The starting design is a 76-residue minibinder modelled against a DUF2380 domain-containing protein from Bradyrhizobium. Its first strand pairs with a target strand, while its helices lie across the neighbouring sheet and loops.

Target: MRRTLSLLSFVVLIGGALNGRAAATDTTAIALDDFSYTDTSAEPADQRAAHERRLQAFMVALRRDIAADPRYRLAPSVQDGAAFKVIGGIQKTSTLVQWAKVAVIDVGARTVVMDKLYTFRGDNDESWERAEMFVSREIMGALAPR

Starting binder: ENWETVVIDDDEDDEDNRIFKRIMRELARVLGPKGFMKFLQKHSKDFSKAKTMEDLEKLVKSPKFQEKMRKFKEEQ

Here is the predicted structure of the unmutated complex.
């Protein structure tokens, strides 16, 4: 179901005539959709509310981190002329093992500038916060000088 | 597909972090990045039985788990 990177490449290839005129701005526009979340663990406890809260906190923090850098601004939607697009998903394999797959796409160049799977230990607030800080730093590194 | 696997781990002095990093790196090395992701998804039930990093290390080293990895690679 997660074929988003292929779809993004597909969109860039089809839309060649649409990208002939970028608006000049002082900041680089970044599109960021909420990350998907999947829990494939077979654990009996219902943890949906905790996972929804952690994902929301993760996305709020990630948006804050990007917006705090004066080089960048968040686009209201993926289609509003973003120079880069960030896509991701988080999966719980077990309470001990989780991962986030994250990609950064240069829309104008039609290239993937980062595509990584990040594993992290533990399904608790601290581990999700550490993962967000790490992923945020990685994304900012991928966005830096082109 | 040339995407990378990375272990999020900031504390090299924590034994559990070292065990986790070693296990994740070995699984990613043996299975490759796409295989690693798919294997974790397919075998979540086995991983969920491990409650400590010691349990996880014992699981990964077990002959039964090693055979699951071998069969998975053959199917790829």
């Amino acid at each position: 179901m997660r074929r988003t990177l292929s779809l993004l490449s597909f969109v860039v290839l089809i839309g060649g005539a649409l990208n002939g005129r970028a608006a000049a701005t002082d900041t680089t526009a970044i599109a960021l959709d909420d990350f998907s979340y999947t829990d494939t663990s077979a654990e009996p406890a219902d943890q949906r509310a905790a996972h929804e809260r952690r994902l929301q906190a993760f996305m709020v923090a990630l948006r804050r981190d990007i917006a705090a850098d004066p080089r960048y601004r968040l686009a209201p939607s993926v289609q509003d002329g973003a120079a880069f697009k960030v896509i991701g998903g988080i999966q719980k394999t077990s309470t001990l093992v989780q991962w986030a797959k994250v990609a950064v796409i240069d829309v104008g160049a039609r290239t993937v500038v980062m595509d990584k799977l990040y594993t992290f230990r533990g399904d608790n607030d601290e581990s999700w916060e550490r993962a967000e800080m790490f992923v945020s730093r990685e994304i900012m590194g991928a966005l830096a000088p082109r | 597909e040339n995407w990378e696997t990375v272990v999020i781990d900031d504390d090299e002095d924590d034994e559990d972090n070292r065990i986790f990093k070693r296990i994740m790196r070995e699984l990613a090395r043996v299975l490759g990045p796409k295989g690693f992701m798919k294997f974790l998804q397919k075998h979540s039930k086995d991983f969920s039985k491990a409650k400590t990093m010691e349990d996880l290390e014992k699981l990964v080293k077990s002959p039964k788990f090693q055979e699951k990895m071998r069969k998975f690679k053959e199917e790829q």

All structures here are computed, and each mutation's effect on binding is inferred from them rather than measured. Every round mutates the incumbent, the best design so far, and is compared with it.

Problem 1. Binder D16 and K51 graze target R121 and L96 respectively, and M53 packs on both. In which direction does D16Y/K51M/M53Y push predicted binding?

Solution. Sharply downward. The binder docks differently, with Y16 on target K101 and D115, M51 around target W99, and Y53 without a steady partner. These contacts reflect the new pose and do not reveal its cause.

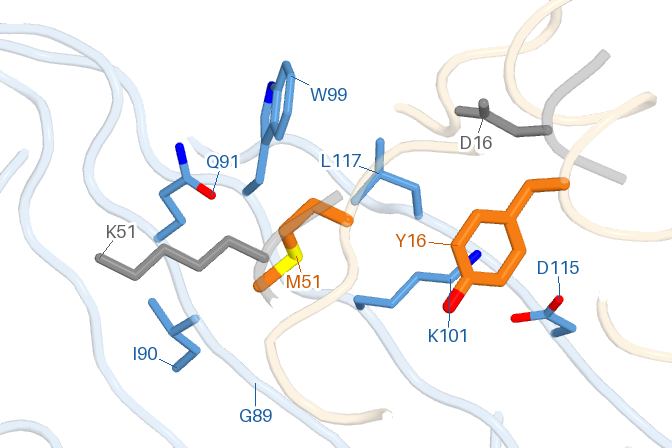
K51M and D16Y near target W99, K101 and D115, with the old binder overlaid on the new pose (old side chains gray, new orange, target blue). Only one of the repeated predictions is pictured each time, with dashes for its possible hydrogen bonds; a bond that most other predictions lack is treated as absent in the text.

Problem 2. Binder E4 pairs with the target strand and forms a salt bridge to its K116; Q41 rests on target W99, and F47 on target T93. May I ask whether E4S/Q41S/F47H loosens the predicted hold?

Solution. Yes, greatly. H47 keeps its contact and S41 hydrogen-bonds to target Q91, but S4 loses both bridge and backbone pairing, suggesting a frayed strand.

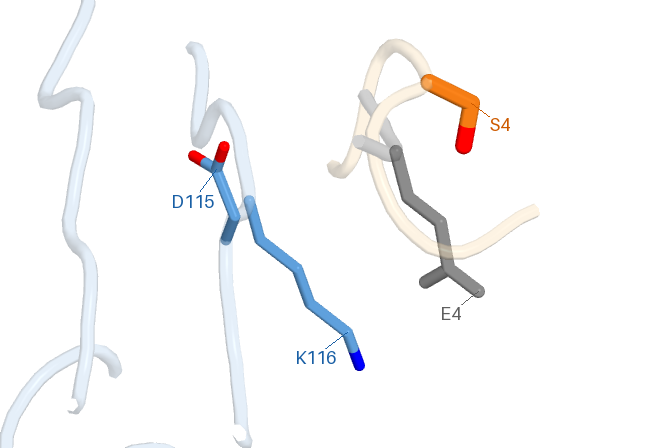
E4S beside target D115 and K116.

Problem 3. Binder W3 covers target K101, D115 and L117, F36 packs on target L117 and T119, and A50 skims target L96. True or false: W3R/F36L/A50L weakens predicted binding.

Solution. True, by a wide margin. L50 gains packing on target L96, but R3 hardly reaches the target and L36 has no lasting contact. Losing two aromatic surfaces probably outweighs the gain.

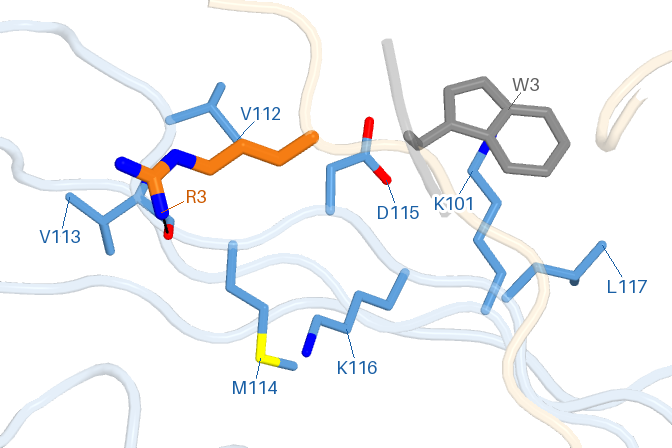
W3R near target K101, D115 and L117.

Problem 4. Binder F20 lies against target V97, T119, F120 and R121, L40 meets target T93, and K45 brushes target A42. What's the likely effect of F20G/L40Y/K45L?

Solution. Likely a large loss in binding, with no reliable pose. Glycine removes a well-packed ring and destabilizes helices, making F20G a plausible suspect.

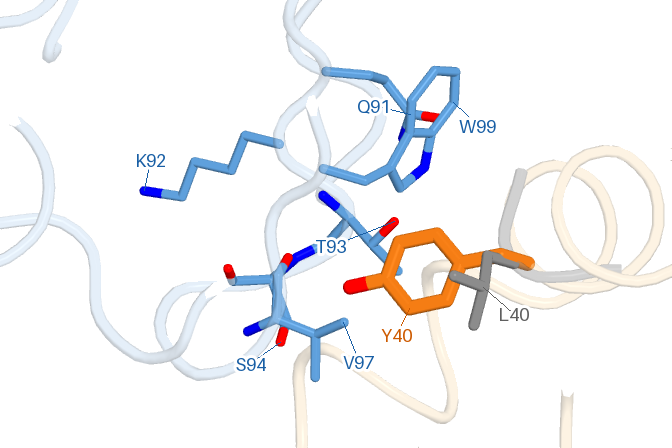
L40Y overlaid on the earlier pose, near target T93, V97 and W99.

Problem 5. Binder F47 packs on target T93, L56 grazes target L96 and V97, and F20 occupies its patch around target V97. Which way does F20D/F47R/L56V push predicted binding?

Solution. Far downward, and no placement is convincing. Two nonpolar rings become charged groups, which are probably costly to bury.

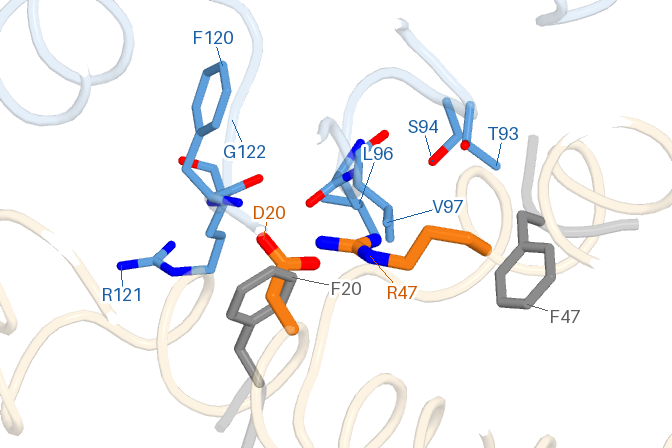
F20D and F47R overlaid on the earlier pose, near target T93, V97 and R121.

Problem 6. Binder L40 and F47 both rest on target T93, while D16 just reaches target R121. Does D16E/L40F/F47R reduce the predicted hold?

Solution. Yes, severely. F40 moves onto target W99, R47 only skims target T93 and S94, and E16 remains peripheral. Binder N17 and S44 lose hydrogen bonds, so the helices may sit less well.

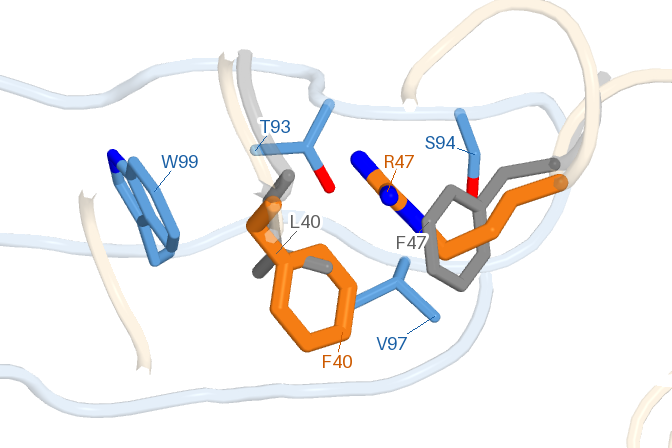
L40F and F47R near target T93, S94 and W99.

Problem 7. Binder E4 bridges to target K116, and S48 in the second helix hydrogen-bonds to the backbone of target T93. True or false: E4M/S48F weakens predicted binding.

Solution. True, drastically, leaving no dependable pose. Neither replacement can make its predecessor's polar side-chain bond, which may explain the loss.

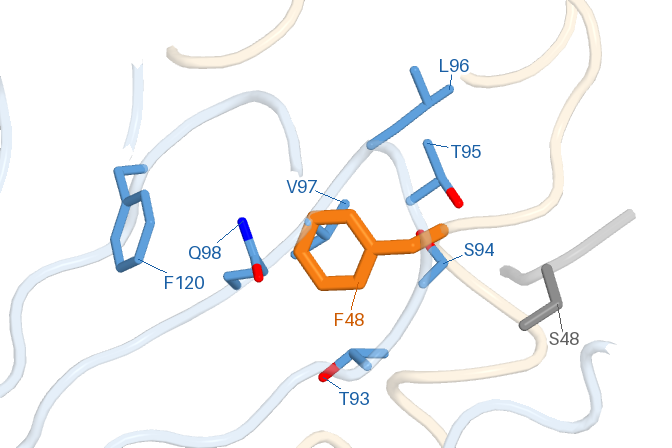
S48F overlaid on the earlier pose, beside target T93, S94 and T95.

Problem 8. Binder V6 pairs with target L117 and T119 and packs on target Y118 and F134; F47 sits on target T93. What's the likely effect of V6I/F47S?

Solution. Likely a clear loss in binding, though milder than the earlier ones. I6 keeps valine's contacts and adds target K116, whereas S47 merely brushes target S94. Neighbouring helix contacts rearrange, pointing tentatively to the missing ring.

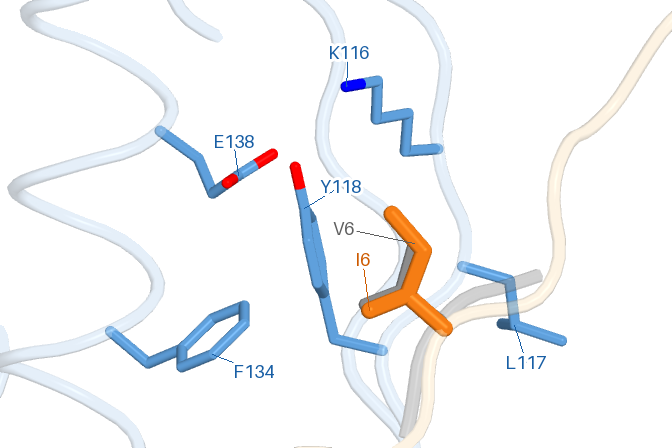
V6I among target K116, Y118 and F134.

Problem 9. Binder N17, in the first helix, hydrogen-bonds to target R121; L56, in the third, grazes target L96 and V97. In which direction does N17S/L56E move predicted binding?

Solution. Steeply downward, in a different pose. S17 bonds to target K85, and E56 bridges to target K101 but approaches the like-charged target D115. A charge at 56 might disturb the binder's own packing.

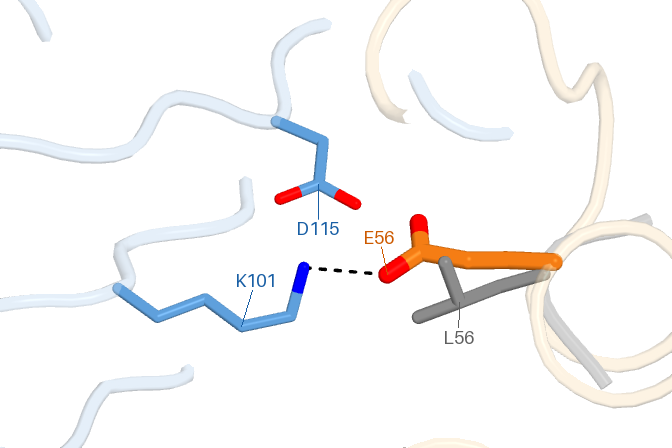
L56E near target K101 and D115, with the old binder overlaid on the new pose.

Problem 10. Binder T5 packs on target L117, and N17 hydrogen-bonds to target R121. If you don't mind my asking, does T5V/N17E reduce the predicted hold?

Solution. No, the hold becomes firmer, and this design is the new incumbent. E17 forms a salt bridge with target R121. V5 touches the target only lightly, but binder V7 now packs on target T119. Charge pairing and a strand-favoring valine could both help.

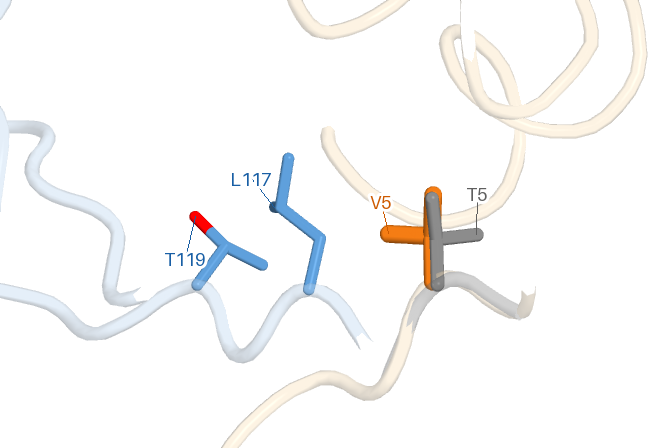
T5V beside target L117 and T119.

Problem 11. Binder D9, in a loop, brushes target F134, and F36 packs on target L117 and T119. True or false: D9R/F36Q weakens predicted binding.

Solution. True, markedly, and the docking becomes uncertain. Polar glutamine probably replaces the ring poorly, though the charge reversal at 9 may also matter.

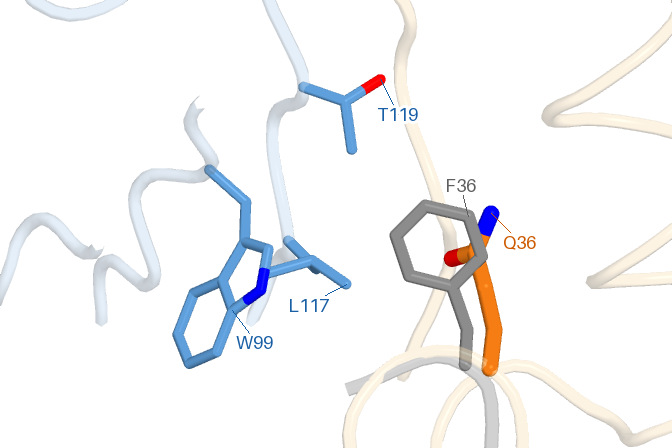
F36Q near target W99, L117 and T119.

Problem 12. Binder E17 bridges to target R121, F36 covers target L117 and T119, and L56 skims target L96 and V97. What's the likely effect of E17V/F36V/L56I?

Solution. Likely a heavy loss in binding; no trustworthy pose emerges. The acid and the ring both disappear, and all three replacements branch near the backbone, which helices tend to dislike.

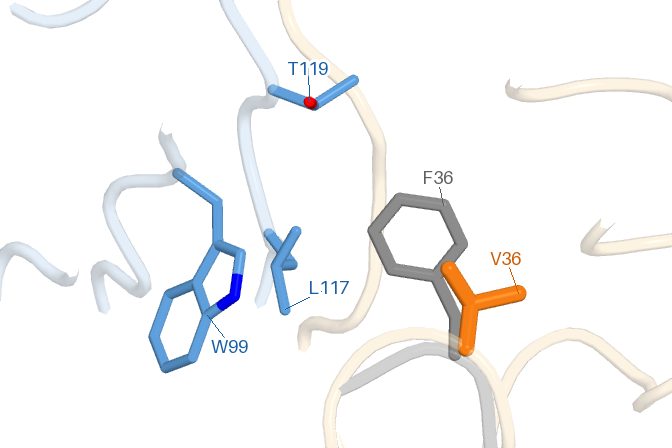
F36V overlaid on the earlier pose, near target W99, L117 and T119.

Problem 13. Binder V5 lightly touches target L117 and T119, V6 pairs with both, and F47 rests on target T93. Which way does V5A/V6L/F47V push predicted binding?

Solution. A long way down. V47 keeps its contact and A5 stays marginal, but L6 loses target F134 and its backbone bond to target L117. Alanine and leucine may support the strand less well than valine.

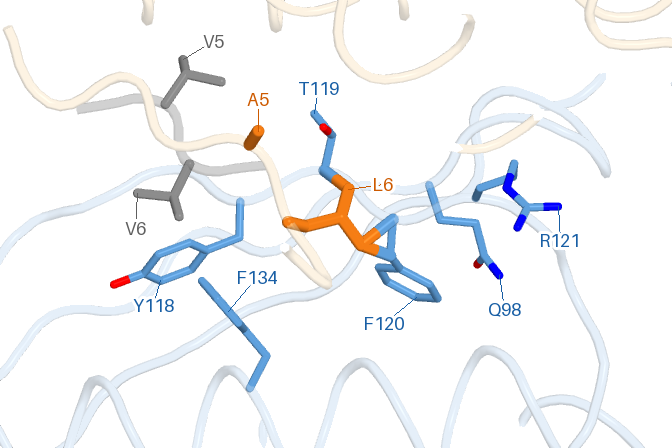
V6L and V5A near target Y118, T119 and F134, with the old binder overlaid on the new pose.

Problem 14. Binder F20 packs around target V97 and F120, M37 meets target W99 and L117, and A50 grazes target L96. Does F20L/M37R/A50G loosen the predicted hold?

Solution. Yes, considerably, with no credible pose. Leucine may underfill the ring's place, while arginine brings positive charge near target K101.

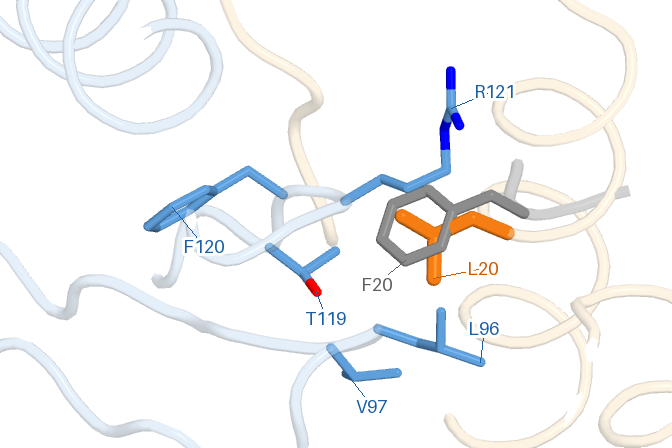
F20L overlaid on the earlier pose, near target V97, F120 and R121.

Problem 15. In the binder's strand, V5 brushes target L117 and T119, and V7 packs on the latter. True or false: V5Y/V7Y weakens predicted binding.

Solution. True, substantially. Y5 packs on both residues, but Y7 makes little contact and binder V6 loses its backbone bond to target T119. The added bulk seems to pry the strands apart.

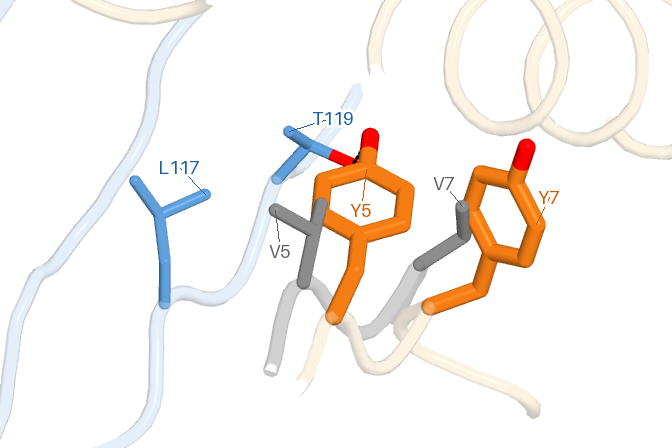
V7Y and V5Y beside target L117 and T119.

Problem 16. Binder W3 covers target K101, D115 and L117, S48 bonds to the backbone of target A42 and T93, and M53 packs on target L96 and R121. What's the likely effect of W3F/S48N/M53S?

Solution. Likely a gain in binding, and this design becomes the incumbent. F3 preserves the ring's contacts, while N48 hydrogen-bonds to target S41 and T95 and packs on target S94. S53 largely withdraws, and binder D16 gains a salt bridge to target R121. Asparagine's amide plausibly suits these polar loops, though its share of the gain is unknown.

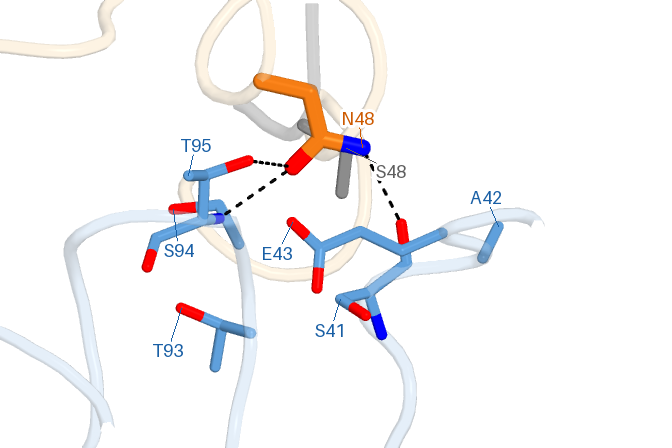
S48N among target S41, S94 and T95.

Problem 17. Binder M37 packs on target W99, K101 and L117; Q41 rests on target W99 and hydrogen-bonds to target Q91. In which direction does M37Q/Q41I push predicted binding?

Solution. Nowhere; it stays about level, and the incumbent remains. Q37 keeps methionine's partners, and I41 keeps the packing without the hydrogen bond. Covering this surface may matter more than polarity.

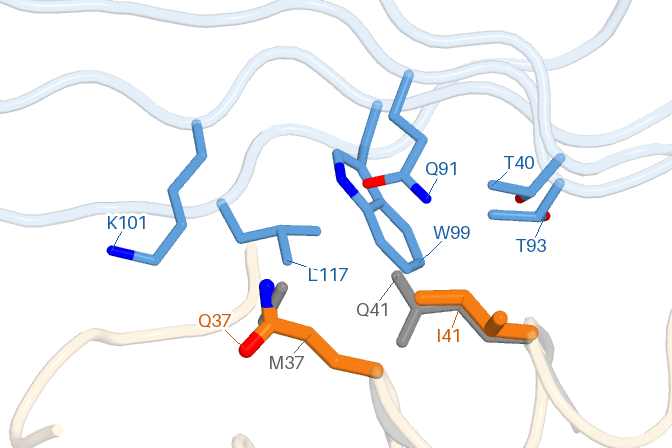
Q41I and M37Q near target Q91, W99 and K101.

Problem 18. Binder E1 grazes target K101, F3 covers target K101, D115 and L117, and S44 bonds to the backbone of target T40 and T93. May I ask whether E1R/F3E/S44Q reduces the predicted hold?

Solution. Yes, clearly. R1 gains a salt bridge to target D115, but E3 trades ring packing for a like charge beside that same residue. Q44 loses serine's bonds, perhaps because it is too long.

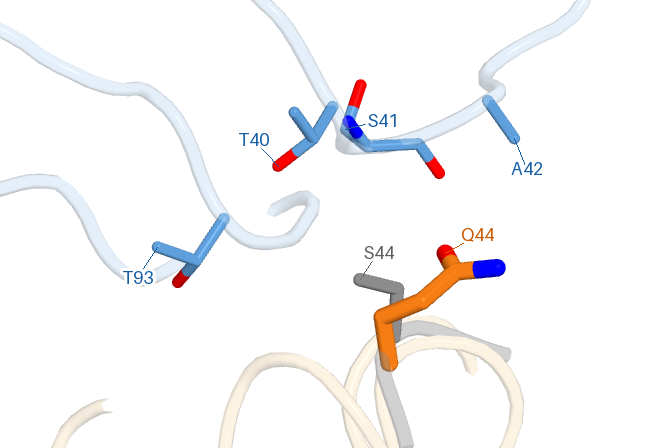
S44Q near target T40, S41 and T93.

The best design overall comes from round 16 and carries W3F/T5V/N17E/S48N/M53S. It is predicted to bind better than the start, with a confidently modelled interface.

Final binder: ENFEVVVIDDDEDDEDERIFKRIMRELARVLGPKGFMKFLQKHSKDFNKAKTSEDLEKLVKSPKFQEKMRKFKEEQ

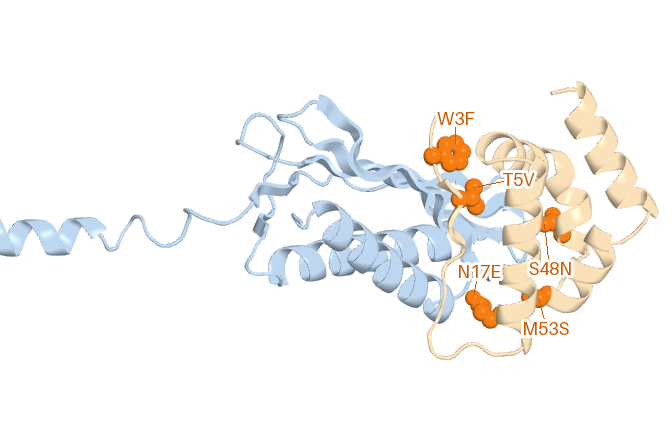
The final complex, with the target pale blue, the binder pale orange and side chains changed from the start as orange spheres.

Because mutations always come in groups, lessons about single positions remain inferences. The predictions favor a binder strand whose residues 4, 6 and 8 pair with target D115, L117 and T119. Compact, branched side chains suit positions 5 to 8, with V6 and I8 packing on target Y118 and F134.

They also favor aromatic rings on the binder: W or F at 3 over target K101 and L117, F20 against target V97 and F120, and F36 on target W99 and L117. F47 is worth keeping too, since every variant replacing it fares worse. Binder positions 37 and 41 appear more tolerant, provided they still cover target W99.

Around this core, the favored binder offers acids to target arginines (D16 and E17 to R121, D10 to R130) and small hydrogen-bonding side chains, S44 and N48, to the target loops around S41 and T95. The predictions argue against shrinking or charging the rings, crowding the strand with tyrosines, and placing an acid beside target D115.